The target was a bacterial tautomerase, possibly a single domain of it: MPIINVKLAKGRTSEQKQQFVKAVTKEAVRMLNVKEEWVTVIFDEYERENWASNGQLHSIKFGDGFGKQGVE

The starting binder was a 78-residue minibinder: DDYTIHVLVFEAGGNEYAALIAYRPDGSIKAARVIRLEDGEPASPDFDDFDPNETYTVELGYDEETEEAYISVEPDDQ

Structure prediction before any mutation:
């Protein structure tokens, strides 16, 4: 049973995560020639203060913001 | 007994990307690629010609000029 570990910053909606699960599952099927029903996806979410890119914490770069797309 | 896929998600230039690295049960790299999450389309070439007896350094990065994530794969030994 393939296990996909996804590390991402917090703030995404369930709909955004669903699209993500769909995309990575499809790619796993293509990469490994496995059946879609065999694929398990697990999210590890991190606060923006625990996530950095380009040498800068996301909490500093973006403030305390969540993903603005899909915020209700 | 199955492959393991590790995924790292980045945001870059208003888009989200996933770098997928598939490992064989013995821990060797099997395949790697980057996809764009909004449509699931490839954002990098496919990397799936890995020698199972070789170890590789996998680099994930973000190009500020193109505002795109990328993946680079190099063997550890020559």
């Amino acid at each position: 049973m393939p296990i996909i570990n996804v590390k991402l910053a917090k703030g995404r909606t369930s709909e955004q995560k669903q699209q993500f699960v769909k995309a990575v599952t499809k790619e796993a099927v293509r990469m490994l020639n496995v059946k879609e029903e065999w694929v398990t996806v697990i999210f590890d979410e991190y606060e923006r203060e625990n996530w950095a890119s380009n040498g800068q914490l996301h909490s500093i770069k973006f403030g305390d913001g969540f993903g603005k797309q899909g915020v209700e | 007994d199955d492959y393991t896929i590790h995924v790292l998600v980045f945001e870059a230039g208003g888009n989200e990307y996933a770098a997928l690295i598939a490992y064989r049960p013995d821990g060797s790299i099997k395949a790697a690629r980057v996809i764009r999450l909004e449509d699931g389309e490839p954002a990098s070439p496919d990397f799936d010609d890995f020698d199972p007896n070789e170890t590789y350094t996998v680099e994930l990065g973000y190009d500020e000029e193109t505002e795109e994530a990328y993946i680079s794969v190099e063997p550890d030994d020559q």

The site took in the target's N-terminal M1 and P2, the strand from I3 to L8, and a largely hydrophobic helical face running from F20 to L32, along with its loop residues R12, V34 and W51. All structures and binding effects below were computed, and none was measured in an experiment. Target residues are labelled as such, and all others belong to the binder. Each design was made from the incumbent, the best sequence so far, and compared with it.

Design 1, D46->L, was expected to improve binding and became the incumbent. The starting binder could not be placed reliably on the target, whereas this one could, with loop residue L46 resting against target M31. Leucine probably suited that greasy methionine better than a charged aspartate, which is costly to remove from water.

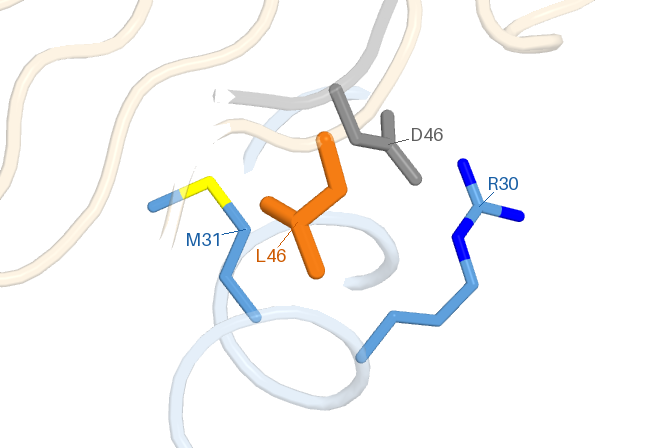
D46->L beside target R30 and M31, with the old side chain in gray, the new one in orange and target residues in blue. Each close-up shows one of several predicted models, with close polar atoms joined by dashes; the text counts only contacts that most of the models share.

Design 2 was D2->F + I5->M + A18->Q, which our model estimated to diminish binding severely. No dependable bound arrangement remained, and the mutations were dropped. In the incumbent, D2 hydrogen-bonded to the backbone of target M1. I5, in the first strand, paired its backbone with target I3 and N5 and set its side chain against target I4, A28 and L32. A18 had no lasting contact. Disturbing the paired strand or its anchor was a plausible cause, though no single mutation could be blamed.

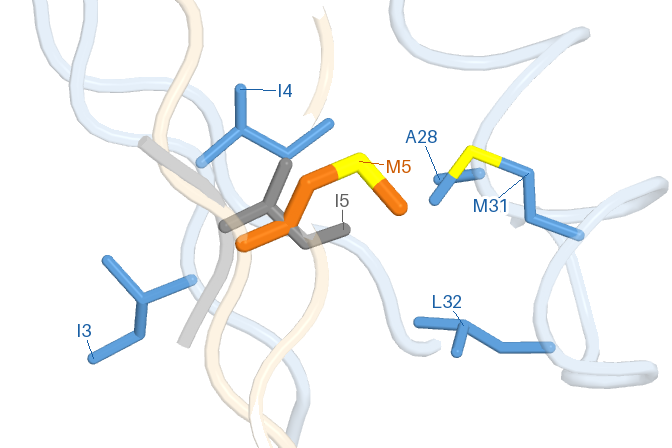
I5->M, laid onto the earlier design's pose, with target I3, I4, A28, M31 and L32.

Design 3, the A19->S variant, was a stronger predicted binder than the incumbent and replaced it. Neither residue at this second-strand position touched the target consistently. Elsewhere, Y3 reached target V34, L8 met target W51, and V9 formed a backbone hydrogen bond with target K7, while I5 lost target A28 and V9 lost target F20. The benefit appeared indirect, perhaps through a shift that extended the strand pairing.

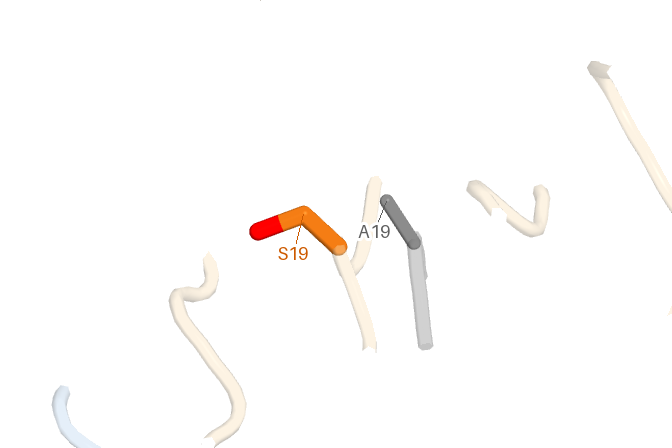
A19->S, with no target residue near enough to draw.

In design 4, introducing Y3->D impaired modelled binding, so tyrosine stayed. Y3 had made a backbone hydrogen bond with target I3 and lain against target L32 and V34. Aspartate kept only target L32. Although I5 regained target A28, A22 lost target L32 and L46 lost target M31. A short, charged side chain was probably a poor substitute for an aromatic ring on this hydrophobic patch.

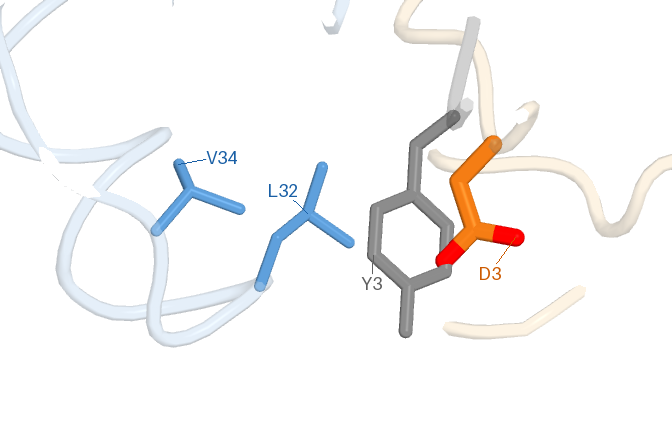
Y3->D with target L32 and V34.

Design 5, H6->N + I29->L, was expected to leave binding as it was and was not kept. Histidine and asparagine at position 6 both merely grazed target N5, and loop position 29 had no stable contact either way. A new contact between D2 and target P2 brought no evident benefit.

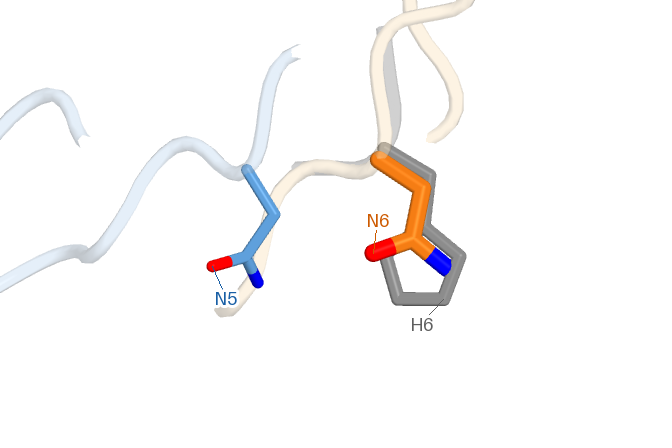
H6->N with target N5.

For design 6, our model estimated that N15->K did not change binding. Neither side chain at this second-strand position engaged the target, so the added charge presumably found no partner. The incumbent stood.

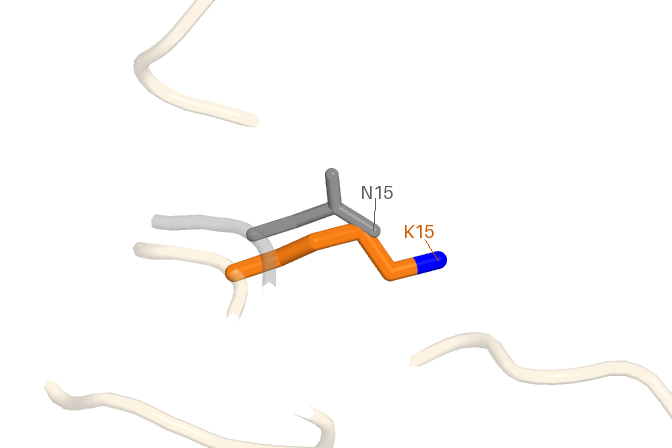
N15->K, with no target residue within drawing distance.

Design 7, the D2->L + E41->K variant, was a far weaker predicted binder and was discarded. It had no reliable placement on the target. E41 had only brushed target K26, whereas D2 had hydrogen-bonded to the backbone of target M1, which a leucine side chain cannot do. Together with design 2, this cast suspicion on losing D2, although the charge reversal near a target lysine could also have contributed.

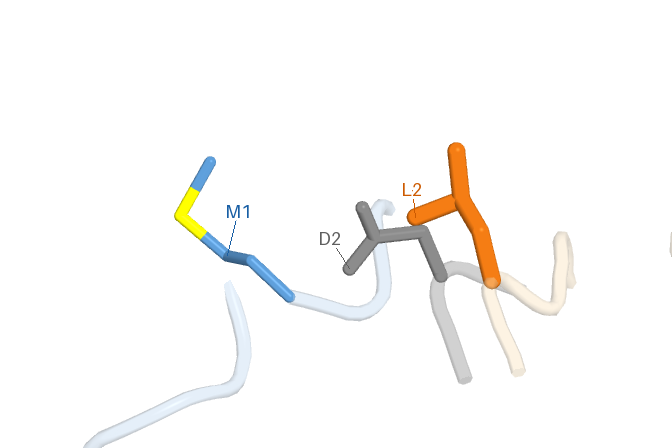
D2->L with target M1.

In design 8, introducing V7->H + V9->E greatly impaired computed binding, and the valines were retained. In the incumbent, V7 paired with the backbone of target N5 and K7 and nestled against target I4, V6 and V24. V9 paired with target K7 and touched target L8. The variant gave no trustworthy complex, probably because polar or charged groups fitted badly into this hydrophobic seam. The two mutations' effects could not be separated.

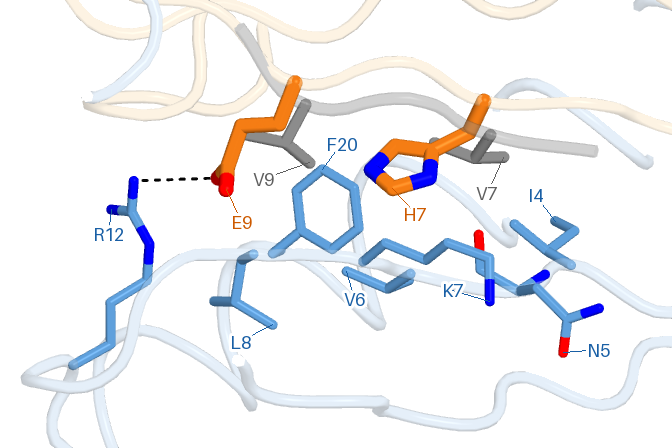
V7->H + V9->E with target I4 through L8, R12 and F20.

Design 9, E11->Q + E41->W, was expected to bind about as well as the incumbent and was set aside. Position 11 traded a glancing contact with target F62 for packing against target Q69, while position 41 lost its slight touch on target K26. Neither glutamate seemed essential, which pointed further toward D2 in design 7, though tryptophan did not test a charge reversal.

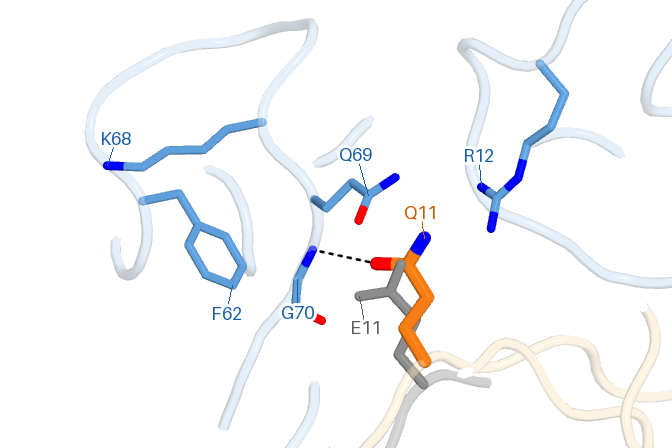
E11->Q with target R12, F62, K68, Q69 and G70.

Design 10 was H6->N + V34->L + L37->A, which our model estimated to boost binding, and all three were carried forward. N6 still only skimmed target N5, and the binder's position 34, in the third strand, remained without a steady contact. In a loop, A37 kept the contact L37 had with target F20 but lost a backbone hydrogen bond to target Q19. Packing also shifted elsewhere: D2 gained target P2, I5 gained target A28, and V7 exchanged target I4 and V24 for target F20. H6->N had made no evident difference in design 5, hinting that the other mutations reseated the binder, but neither was tested alone.

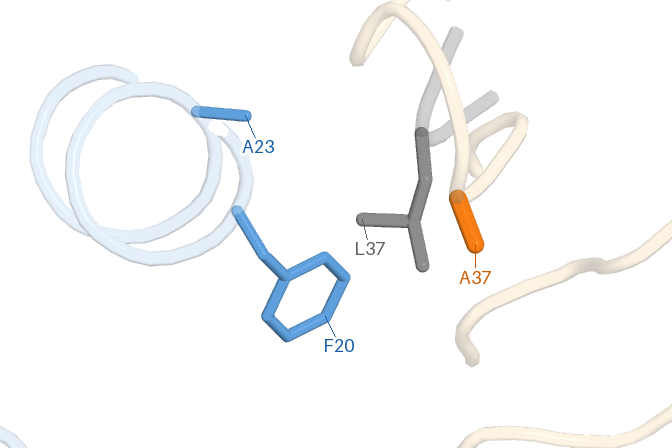
L37->A with target F20 and A23.

Design 11, the G61->K variant, was predicted to be an equivalent binder and was not adopted. This fourth-strand position had no persistent target contact as glycine or lysine, which probably explained the tolerance.

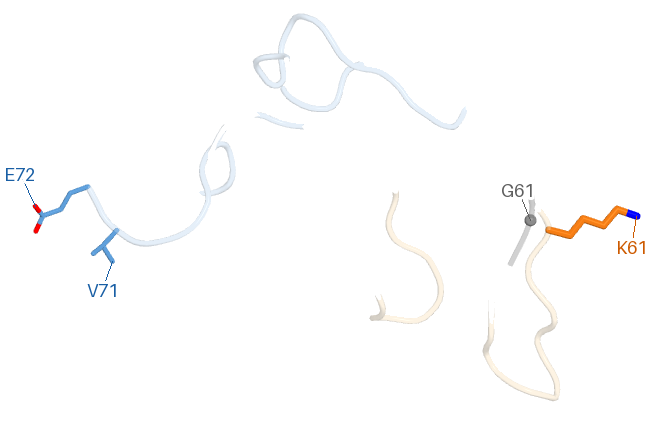
G61->K with target V71 and E72.

In design 12, introducing T4->M + V9->L impaired predicted binding, and the incumbent held. M4 packed against target I3, which threonine had hardly reached. L9 kept the backbone bond to target K7 and the contacts with target L8 and F20, and added target R12. Elsewhere, Y3, V7 and R33 gained target V34, I4 and E27 respectively, while D2 lost target P2 and I5 lost target A28. The contacts did not clearly explain the decline, though the extra bulk may have strained the paired strand.

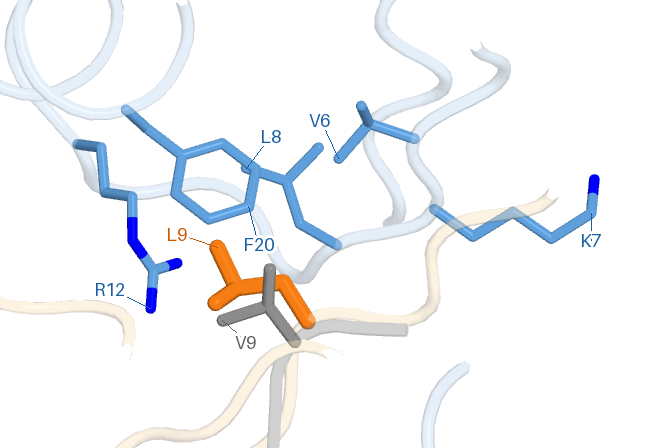
V9->L with target V6, K7, L8, R12 and F20.

Design 13, L8->I + L60->M, was expected to leave binding unchanged and went no further. Isoleucine lay against target W51 as leucine had, suggesting that either aliphatic shape suited the ring. Position 60 stayed out of steady contact, and L20 lost target V24 without apparent cost.

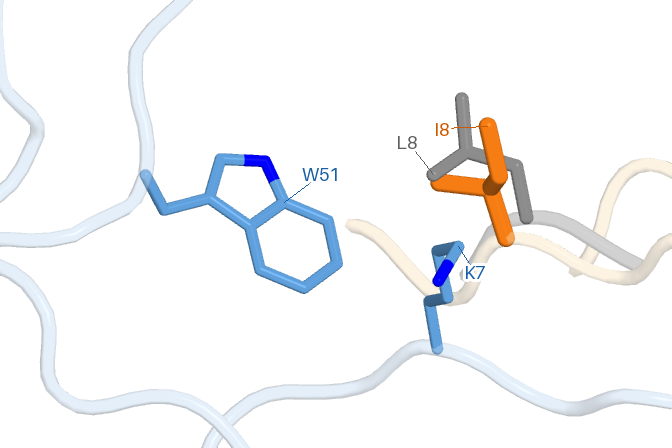
L8->I with target K7 and W51.

For design 14, our model estimated that L60->T made no real difference to binding. Like leucine and methionine, threonine found no lasting target partner from this fourth-strand position. L60 was retained.

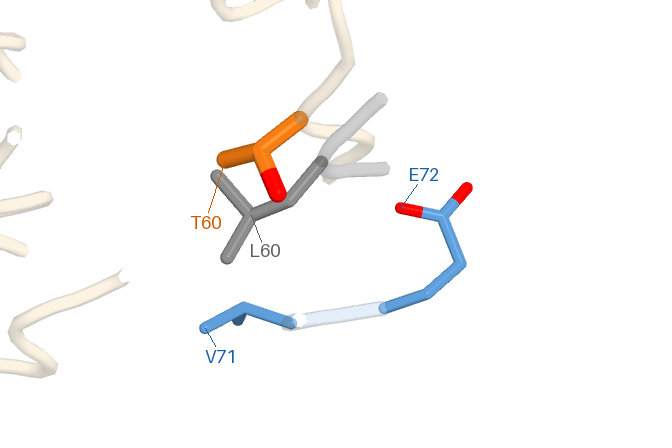
L60->T with target V71 and E72.

Design 15, the D1->S + L20->M variant, was a stronger predicted binder and became the incumbent. Position 1 had no stable contact before or after, and M20 covered the same helical residues as leucine, target V24, E27 and M31. The gains lay elsewhere, with Y3 on target V34, V7 on target I4 and R33 on target E27. Flexible methionine may have let the sheet settle against the target helix, but removing the charged side chain at position 1 could also have mattered.

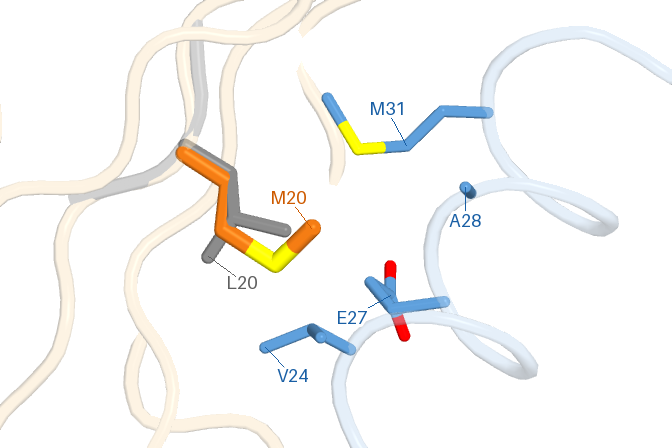
L20->M with target V24, E27, A28 and M31.

In design 16, introducing V9->F + L46->F sharply impaired modelled binding, and both were rejected. F9 touched target V6, K7, L8, R12 and F20 but lost the backbone hydrogen bond to target K7. F46 kept target M31 and added target R30. N6 gained a hydrogen bond to target N5 and I35 reached target F20, yet Y3, V7 and A22 lost target V34, I4 and L32 respectively. As in design 12, a larger residue at position 9 may have crowded the strand pairing, although F46 could not be cleared.

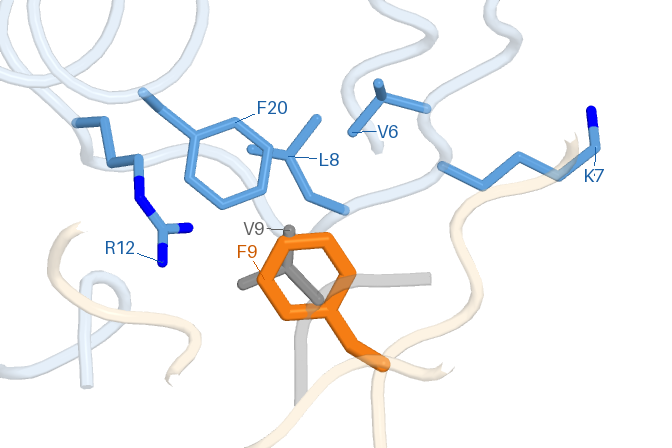
V9->F with target V6, K7, L8, R12 and F20.

Design 17, N6->Q + V7->D + G13->H, was expected to weaken binding and was not kept. Position 6 still just grazed target N5, and loop position 13 had no regular contact either way. D7 preserved the backbone pairing with target N5 and K7 and the contact with target V6, but lost target I4 and F20, while Y3 slipped off target V34. A charge in the hydrophobic seam was the likeliest cause, consistent with design 8.

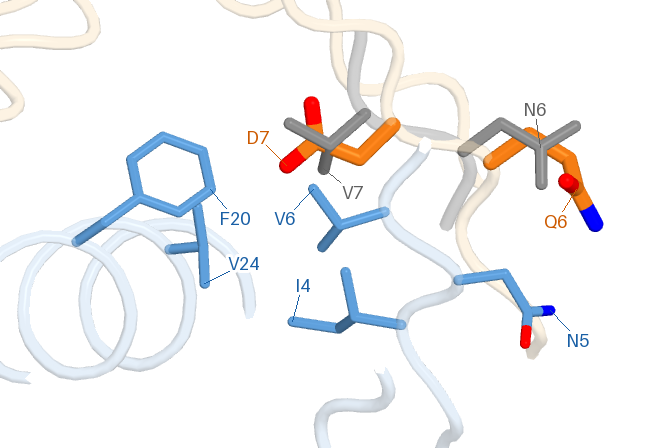
V7->D + N6->Q with target I4, N5, V6, F20 and V24.

The best overall was design 15, predicted to bind far better than the start and to form a well-defined interface. It carried D1->S + H6->N + A19->S + L20->M + V34->L + L37->A + D46->L.

Its sequence was: SDYTINVLVFEAGGNEYASMIAYRPDGSIKAARLIRAEDGEPASPLFDDFDPNETYTVELGYDEETEEAYISVEPDDQ

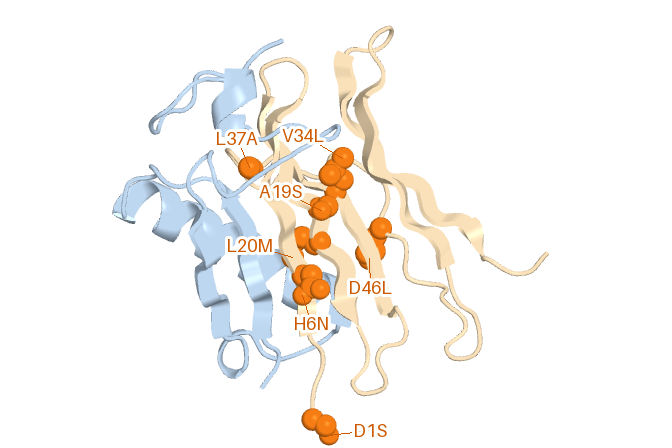
The whole final complex, with the target in pale blue, the binder in pale orange and side chains that differ from the start as orange spheres.

The predictions favored a binder that paired a strand with the target's and covered the neighbouring helix with nonpolar side chains. Y3, I5, V7 and V9 supplied the backbone hydrogen bonds to target I3, N5 and K7. The preferred side chains were a hydrogen-bonding aspartate at position 2 for target M1, tyrosine at 3 for target L32 and V34, and compact, beta-branched hydrophobes at 5, 7 and 9. Leucine or isoleucine served at 8, against target W51.

Over the helix, the favored design placed L46 and M20 on target M31, with the small A18, A22 and A31 against target F20, L32 and M31 respectively. Salt bridges joined E16 to target R12 and R33 to target E27, though neither was tested and R33 also lay near the like-charged target R30. Serine at 19 helped without a steady contact, while the changes tried at 15, 60 and 61 did little.

The predictions argued most directly against aspartate at 3 or 46. With less certainty, because the mutations came in groups, they also disfavored hydrophobic replacements for D2, polar or charged residues at 7 and 9, and side chains bulkier than valine at 9, even when these touched more of the target.